# A minibinder interface on a Blastococcus DUF5642 protein

The target was a DUF5642 domain-containing protein from Blastococcus. Its site combined a largely hydrophobic face of beta strands with neighbouring helices and loops.

Target sequence: MSSAYRLPWRLLAGLASTVLLAGCGGDEEPGGSPAATSTSTATATSTPADEPREPDLASGLLPAEAFGPEATVVAVSPEQLEQGAGLAAEAEELQITPESCRATVDGMQPDIYDFEDIAAQTATTGASSTVEMLMRGGPLEDTVAQLAEAAERCPTAQMTSPEIGQATVTFENLPVEDLGDGAALLRYTTSLSAPDGSQVSLPTLIGAVEDGDRLLLLVNIDAGQDPAAATDPAAFADLLEQAYEAQADALG

Starting binder, with three helices: IKFFIRQTIFALFLRLEQMRDDGDDDNEEEYRRLLEIFERLLRIFRGFDDDDEFVRRILERLRR

Computed backbone of the complex, before any changes:
Amino acid sequence: MSSAYRLPWRLLAGLASTVLLAGCGGDEEPGGSPAATSTSTATATSTPADEPREPDLASGLLPAEAFGPEATVVAVSPEQLEQGAGLAAEAEELQITPESCRATVDGMQPDIYDFEDIAAQTATTGASSTVEMLMRGGPLEDTVAQLAEAAERCPTAQMTSPEIGQATVTFENLPVEDLGDGAALLRYTTSLSAPDGSQVSLPTLIGAVEDGDRLLLLVNIDAGQDPAAATDPAAFADLLEQAYEAQADALG
Amino acid sequence: IKFFIRQTIFALFLRLEQMRDDGDDDNEEEYRRLLEIFERLLRIFRGFDDDDEFVRRILERLRR
Repeated sequence: MSSAYRLPWRLLAGLASTVLLAGCGGDEEPGGSPAATSTSTATATSTPADEPREPDLASGLLPAEAFGPEATVVAVSPEQLEQGAGLAAEAEELQITPESCRATVDGMQPDIYDFEDIAAQTATTGASSTVEMLMRGGPLEDTVAQLAEAAERCPTAQMTSPEIGQATVTFENLPVEDLGDGAALLRYTTSLSAPDGSQVSLPTLIGAVEDGDRLLLLVNIDAGQDPAAATDPAAFADLLEQAYEAQADALG
Repeated sequence: IKFFIRQTIFALFLRLEQMRDDGDDDNEEEYRRLLEIFERLLRIFRGFDDDDEFVRRILERLRR
């Protein structure tokens, strides 16, 4: 029965599923938060290796300074997590070509409802925005390994919706250090075609690291139209390594 | 592919929310460009129509 709680937003709007939206949230605590315990002054004097409770997941996020001195860093609220997940529901009639791009990870899609705890923050510098998301206690199986093969399996994909148009996505796997139990780094660009023949593009970088029962994601979008100001993939890879180290240091 | 687009939608949503909450910026053109990308991507990936009240309310909020 646990899987039913993880997919209520995919079941078609607004009918019997309304009960799942309201009632089933109780099985998934959005944040096991021992906040009262973790804020005690004892944390300054406790033995570092014998902590009987897991640290707050947010303590594993990057410090704001890691994003640079001009970055604005803001925590992502549970409400924003819930709304974002609801927005990302896919259409029943979504068509993806070629078929190699339709082979989604079998049985595995990181969904915020499938994890026991999630912490996230956004960092904005100029036209660049980076989302850091750290998730714990969920199904990780082959997710990072499949991301690491994504561009080889699917260098170019098209998403088509019958009455609306199409998007083209191009993928490139990028070099990344061996981090945790596995790491992947990709660049992908989403291009949307307008009926007047104009085209808009959104370049995106994504990095993922698996470490035990934790999944770390970094997602960068670059809203600027100046390719020279785009986020450097090498700098993004360094940031992913820093993010891995920060969560490993804080959470073990 | 669906995983990547979900992350893109999520990141755009958070960016748009932050830009709207900032309120005062010289980035009104950038905001409208991102909102157009976001809305078009949602229409393709999610396939929403005027009856999708959840998406409509969020888009109306982002547009003011």

All structures and binding effects described here were model predictions, not experimental findings. Binder positions ran from 1 to 64, and every residue named with a higher number belonged to the target. Each variant was made from the best design so far, called the reference, and its mutations were carried forward only where stated.

## Helices 1 and 2 across the strands

Versus the reference, L to F at position 41 with R to Y at position 43 was predicted to bind about equally well. In helix 2, the larger F41 reached target T190 and L202 as well as L192, while Y43 lay against I164 as arginine had. The salt bridge between binder K2 and target E90 disappeared, and the extra packing brought no net gain.

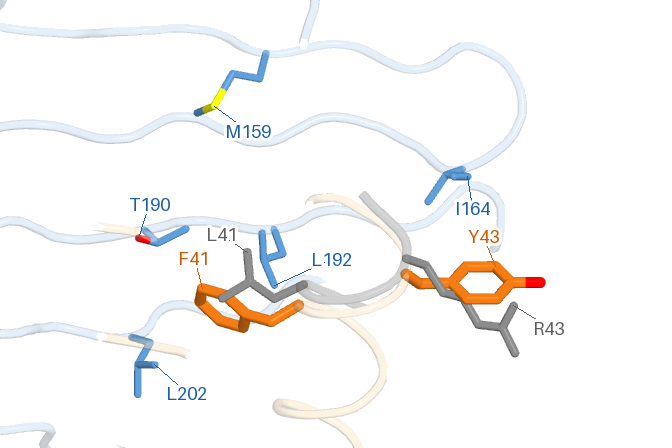
L to F at position 41 and R to Y at position 43, with old side chains gray, new ones orange and target residues, including I164, T190 and L192, blue. The close-ups each come from a single predicted structure, whose polar contacts are dashed; only those that persist from model to model count as bonds in the text.

Binding-wise, the variant with I to T at position 1 and L to P at position 14 was predicted to be severely impaired. The pose shifted, and T1 met only target L94, leaving a hydrophobic cluster around I96 and F171. P14 lost leucine's contacts with T122 and V131. Proline lacks a backbone amide hydrogen and may have distorted helix 1, although neither mutation was tested alone.

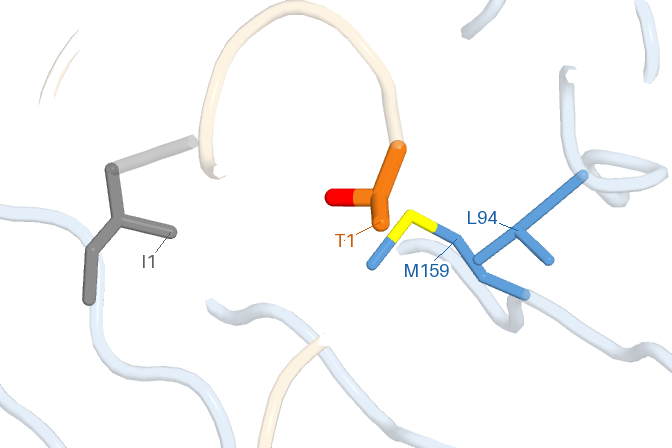
I to T at position 1 near target L94 and M159, with the old binder laid onto the new pose.

With F to I at position 4, R to H at position 6 and I to L at position 9, predicted affinity held steady. I4 kept target L147, F171 and Y188 but no longer reached A150, L186 or I206. H6 exchanged arginine's polar links to E90 and Q109 for a hydrogen bond to the G84 backbone, and L9 only grazed L87. A smaller hydrophobe apparently sufficed at position 4.

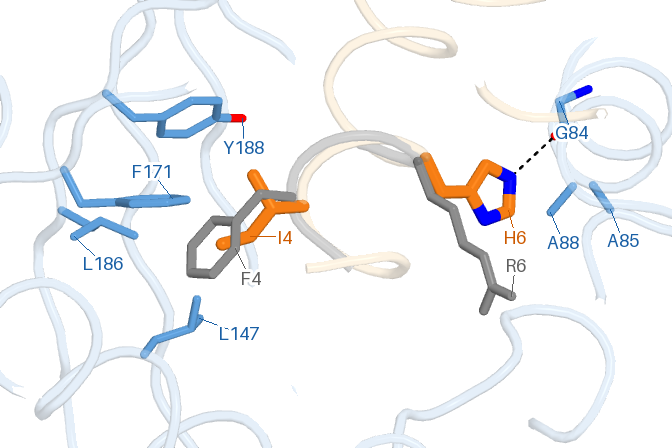
F to I at position 4 and R to H at position 6, with target G84, A88, L147, F171 and Y188.

Versus the reference, the combination of L to P at position 12, F to L at position 13 and R to Y at position 40 was predicted to bind far worse. The variant could not be placed reliably, leaving its contacts unknown. Previously, L12 had touched target L202 and I221, F13 the helix around Q83, and R40 both S193 and A194. Another proline within helix 1 was a plausible but unproven cause.

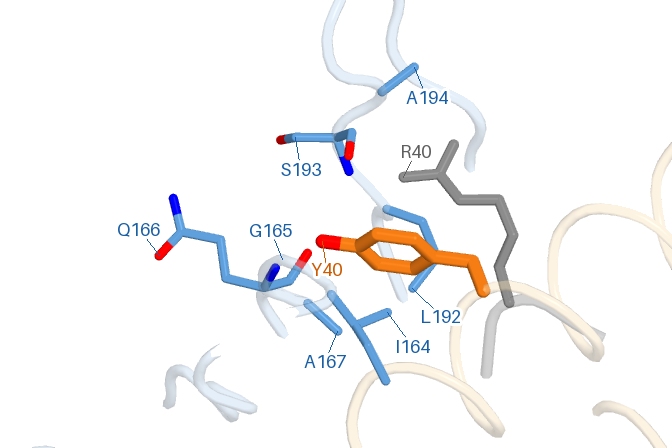
R to Y at position 40, laid onto the earlier pose near target L192, S193 and A194.

Binding-wise, the variant with R to M at position 33 and I to M at position 44 was essentially unchanged in the prediction. M33 gave up a hydrogen bond to the target S201 backbone and rested on A223. The flexible M44 kept M159 and extended to S161, I164 and A167. Binder K2 and R6 both lost their salt bridges to E90, suggesting that these were dispensable.

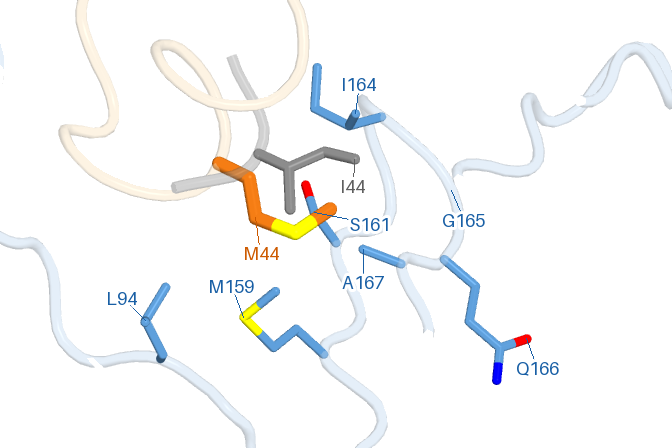
I to M at position 44, with target M159, S161, I164 and A167.

When the binder carried K to L at position 2 and I to T at position 9, its computed affinity stayed about level. L2 lost target E90 and I96 and merely brushed L94. The smaller, polar T9 made no lasting contact where isoleucine had met L87 and A88. Neither original side chain seemed essential.

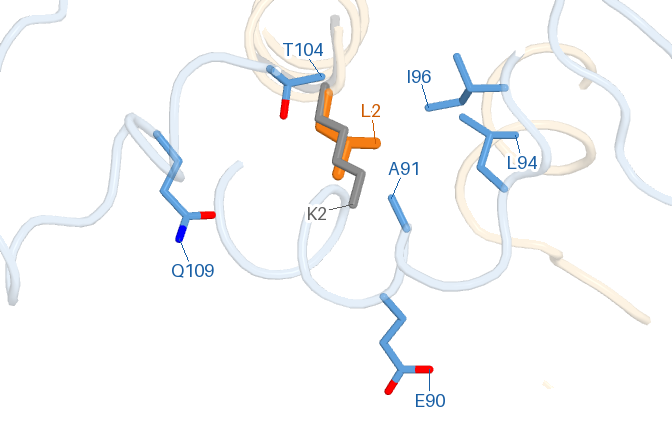
K to L at position 2, with target E90, L94 and I96.

Versus the reference, F to M at position 3 with L to R at position 41 was predicted to bind far worse. No dependable pose emerged. F3 had sat among target P110, L147, I206 and L217, and L41 against L192. Since phenylalanine had been tolerated at position 41, placing a charge in that nonpolar setting was a likely problem, but losing the F3 ring could also have mattered.

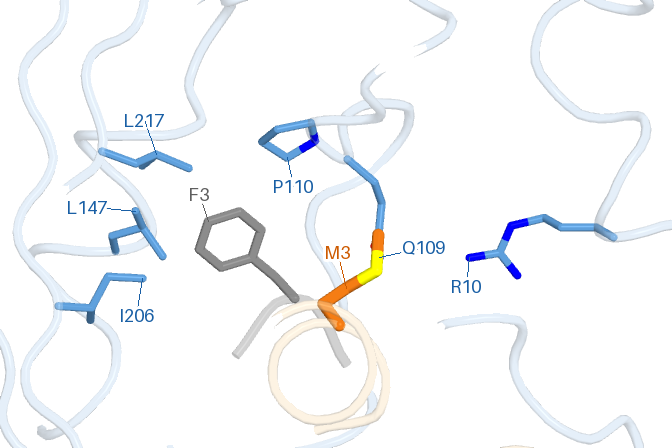
F to M at position 3, laid onto the earlier pose near target P110, L147, I206 and L217.

Predicted binding was much the same for the variant with E to L at position 30 and I to V at position 44. L30 added target A127 to the existing A223 contact, while the shorter V44 retained M159 but lost G165 and Q166. Together with the earlier methionine, this suggested that position 44 accepted nonpolar side chains of several sizes.

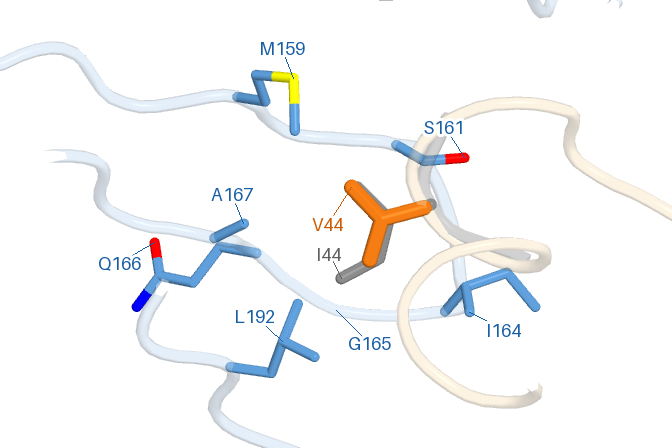
I to V at position 44, with target M159, G165 and Q166.

With Q to A at position 7, F to Y at position 13 and L to F at position 42, modelled affinity held steady. A7 only skimmed target Y188, I206 and V219, where glutamine had rested on I206. Y13 kept Q83 and L87 but lost Q80 and G84, and its hydroxyl formed no hydrogen bond with the target. F42 met L87 as leucine had, so its ring found no new partner.

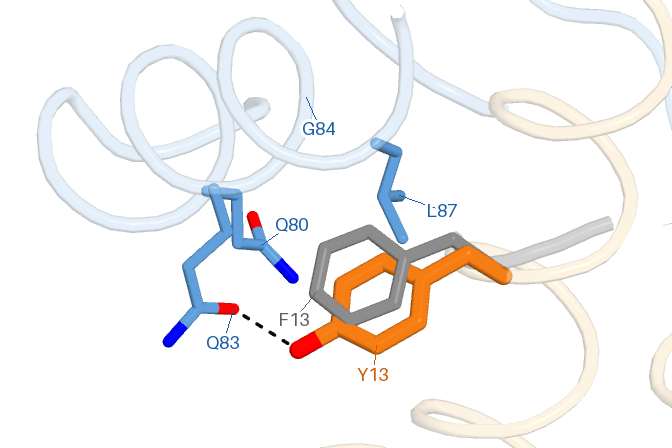
F to Y at position 13, with target Q80, Q83, G84 and L87.

Versus the reference, a variant with K to T at position 2, F to Y at position 4 and Q to M at position 7 was predicted to bind similarly. T2 traded the salt bridge with target E90 for a hydrogen bond to Q109. Y4 kept much of the hydrophobic pocket and hydrogen-bonded to the L147 backbone, while M7 lay against I112 and L217 instead of I206. Gains and losses may have offset each other.

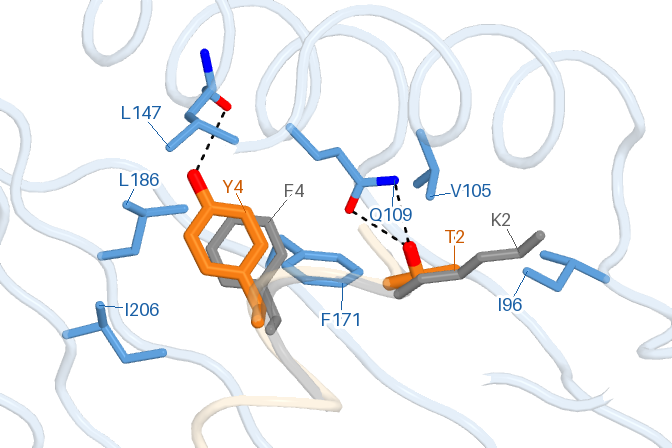
F to Y at position 4 and K to T at position 2, with target Q109, L147, F171 and L186.

## The patch around target S129 and the loop around E90

Binding-wise, the variant with F to I at position 10 and R to F at position 15 was predicted to be improved, and it became the reference. I10 kept target G84 and exchanged L81 and M133 for A85. F15 gave up arginine's hydrogen bonds to T124 and G126 and spread across T124, A127, S128, S129 and I221. A flat ring may have covered this patch without the cost of burying a charge, though the two mutations were not separated.

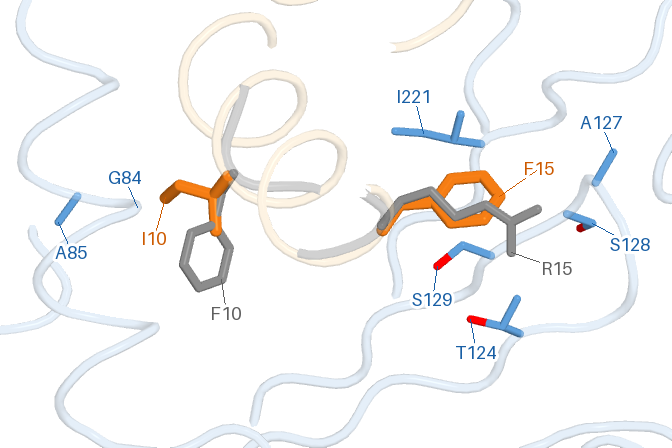
R to F at position 15 and F to I at position 10, with target G84, A85, T124, S129 and I221.

When this reference received K to Y at position 2, A to W at position 11 and F to K at position 45, predicted affinity fell. Y2 replaced the salt bridge with hydrogen bonds to the target backbone at E92 and L94. The bulky W11 reached V131 and M133 but lost I221. K45 touched only L87, whereas F45 had nestled among A88, A89, E90, L94 and M159 and made a backbone hydrogen bond with A91. Losing that fit or crowding position 11 could have explained the decline.

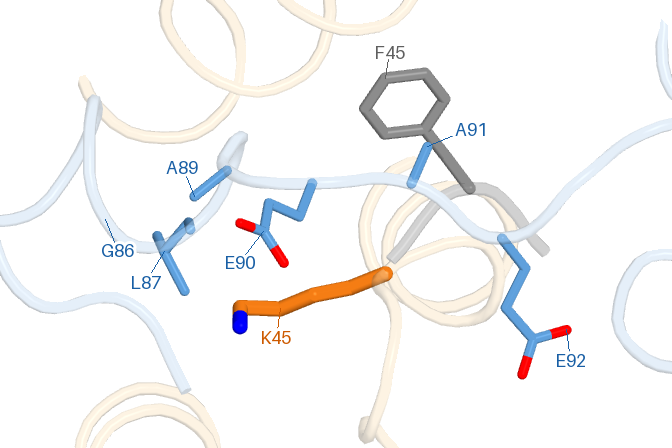
F to K at position 45 near target L87, E90 and A91, with the old binder laid onto the new pose.

Versus the reference, A to W at position 11 with R to Y at position 46 was predicted to bind far worse. W11 added target V131 and M133 to alanine's contacts with V219 and I221. Y46 hydrogen-bonded to the backbone at L87 and A88 instead of G86. These plentiful contacts did not explain the drop. Both W11 variants fared poorly, hinting at limited room over the strands, but both carried other mutations.

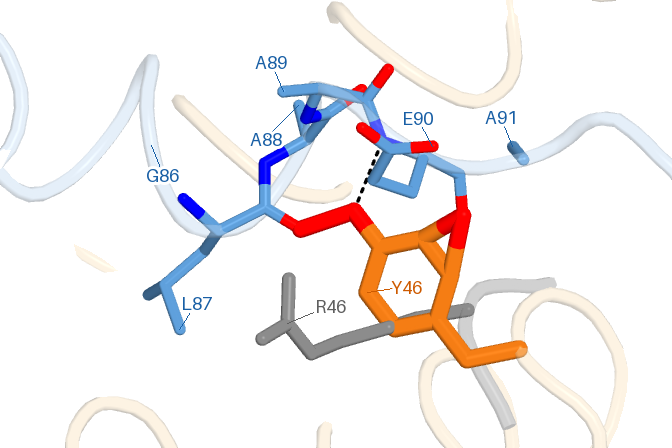
R to Y at position 46, with target G86, L87, A88 and E90.

Predicted binding was severely impaired in the variant with F to L at position 4, F to I at position 45 and I to Y at position 58. L4 preserved every pocket contact except target A150, and Y58 in helix 3 kept L87 but lost Q83. I45 retained the A91 backbone bond, yet its packing shrank to E90 alone. Because position 4 had already tolerated isoleucine, the missing F45 ring seemed the likelier cause.

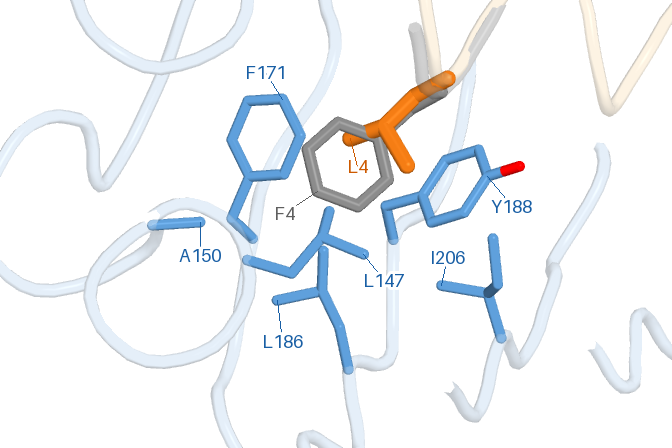
F to L at position 4, with target L147, A150, F171, Y188 and I206.

With F to K at position 3, F to L at position 15 and F to M at position 45, computed affinity fell sharply. The charged K3 left the pocket formed by target P110, L147, I206 and L217 and hydrogen-bonded to the D106 backbone. L15 touched only S129, and M45 kept just E90 and the A91 backbone bond. Three aromatic rings vanished together, so their shares of the loss were unknown.

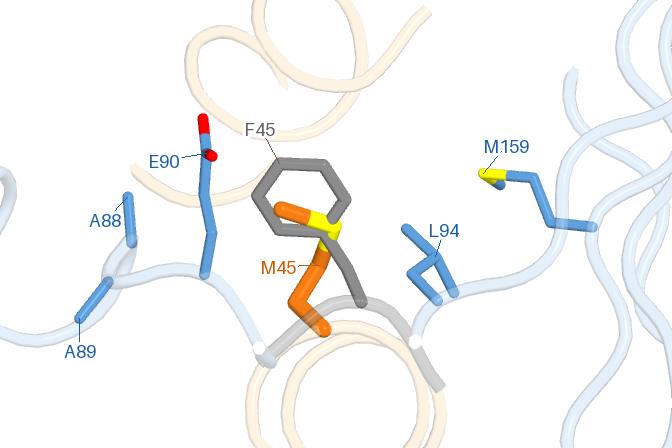
F to M at position 45, with target A88, A89, E90, L94 and M159.

## The binder's N-terminus and the length of helix 1

Versus the reference, the combination of I to V at position 1, F to Y at position 13 and D to R at position 21 was predicted to bind far better, and all three were carried forward. V1 kept target I96 and F171 while losing A157 and V169. Y13 lost Q80 but hydrogen-bonded to Q83, and R21 brushed Q80 where aspartate had made no stable contact. The new hydrogen bond may have helped, since the earlier, neutral Y13 variant lacked it. However, no mutation was isolated, and the contacts did not account for so large a gain.

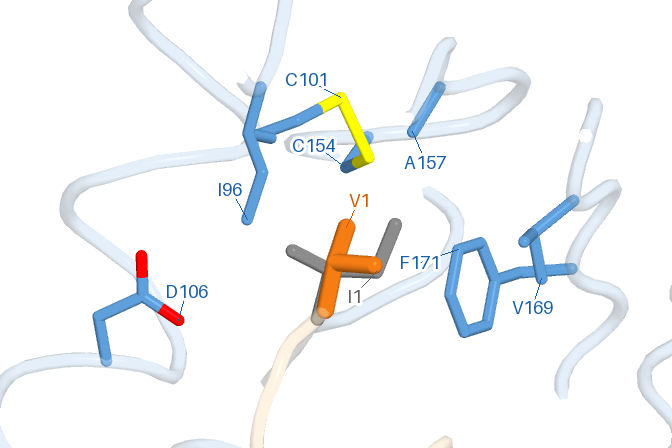
I to V at position 1, with target I96, A157, V169 and F171.

Binding-wise, the variant with Q to M at position 7, L to V at position 12 and I to V at position 44 was predicted to be about unchanged, and it was not kept. M7 added target P110 to I206, while V12 kept I221 but lost L202. V44 held M159 and exchanged G165 and Q166 for I164. Tolerance of valine at position 12 fitted the idea that proline had disturbed the helix itself.

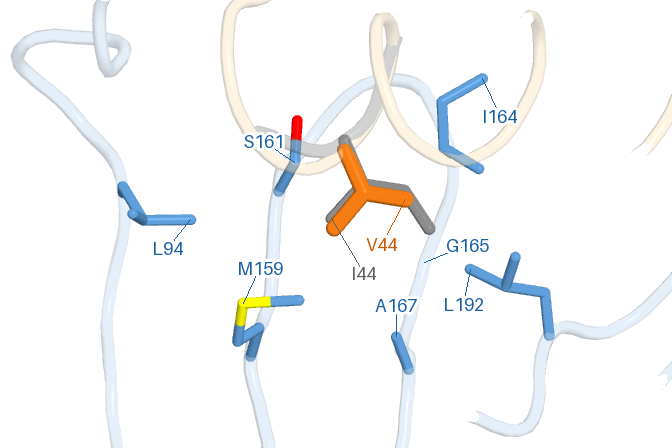
I to V at position 44, with target M159, I164 and G165.

## The interface as a whole

The best design overall carried V1, I10, Y13, F15 and R21. It had a confidently modelled interface and was predicted to bind far better than the start.

Final sequence: VKFFIRQTIIALYLFLEQMRRDGDDDNEEEYRRLLEIFERLLRIFRGFDDDDEFVRRILERLRR

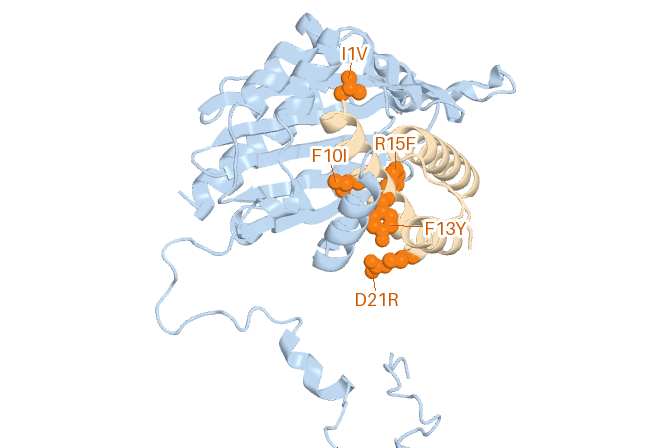
The final complex, with the target pale blue, the binder pale orange and side chains that differ from the start as orange spheres.

The predictions favored a mostly hydrophobic interface built on helices 1 and 2, although grouped mutations made each positional preference an inference. Phenylalanine appeared best at binder position 3 against target L147 and I206, at position 15 over the S129 patch, and at position 45 beside the E90 loop. Position 4 accepted isoleucine or tyrosine, and position 44 several hydrophobes. The favored combination also placed a branched nonpolar residue at positions 1 and 10, a small one at 11, a tyrosine hydrogen-bonding to target Q83 at 13, and arginine at 21. Positions 2, 7 and 9 were permissive, and the salt bridges to target E90 seemed optional.

The predictions argued against proline within helix 1, a polar residue at position 1, tryptophan at position 11, arginine at position 41, and removing the rings at positions 3 and 45.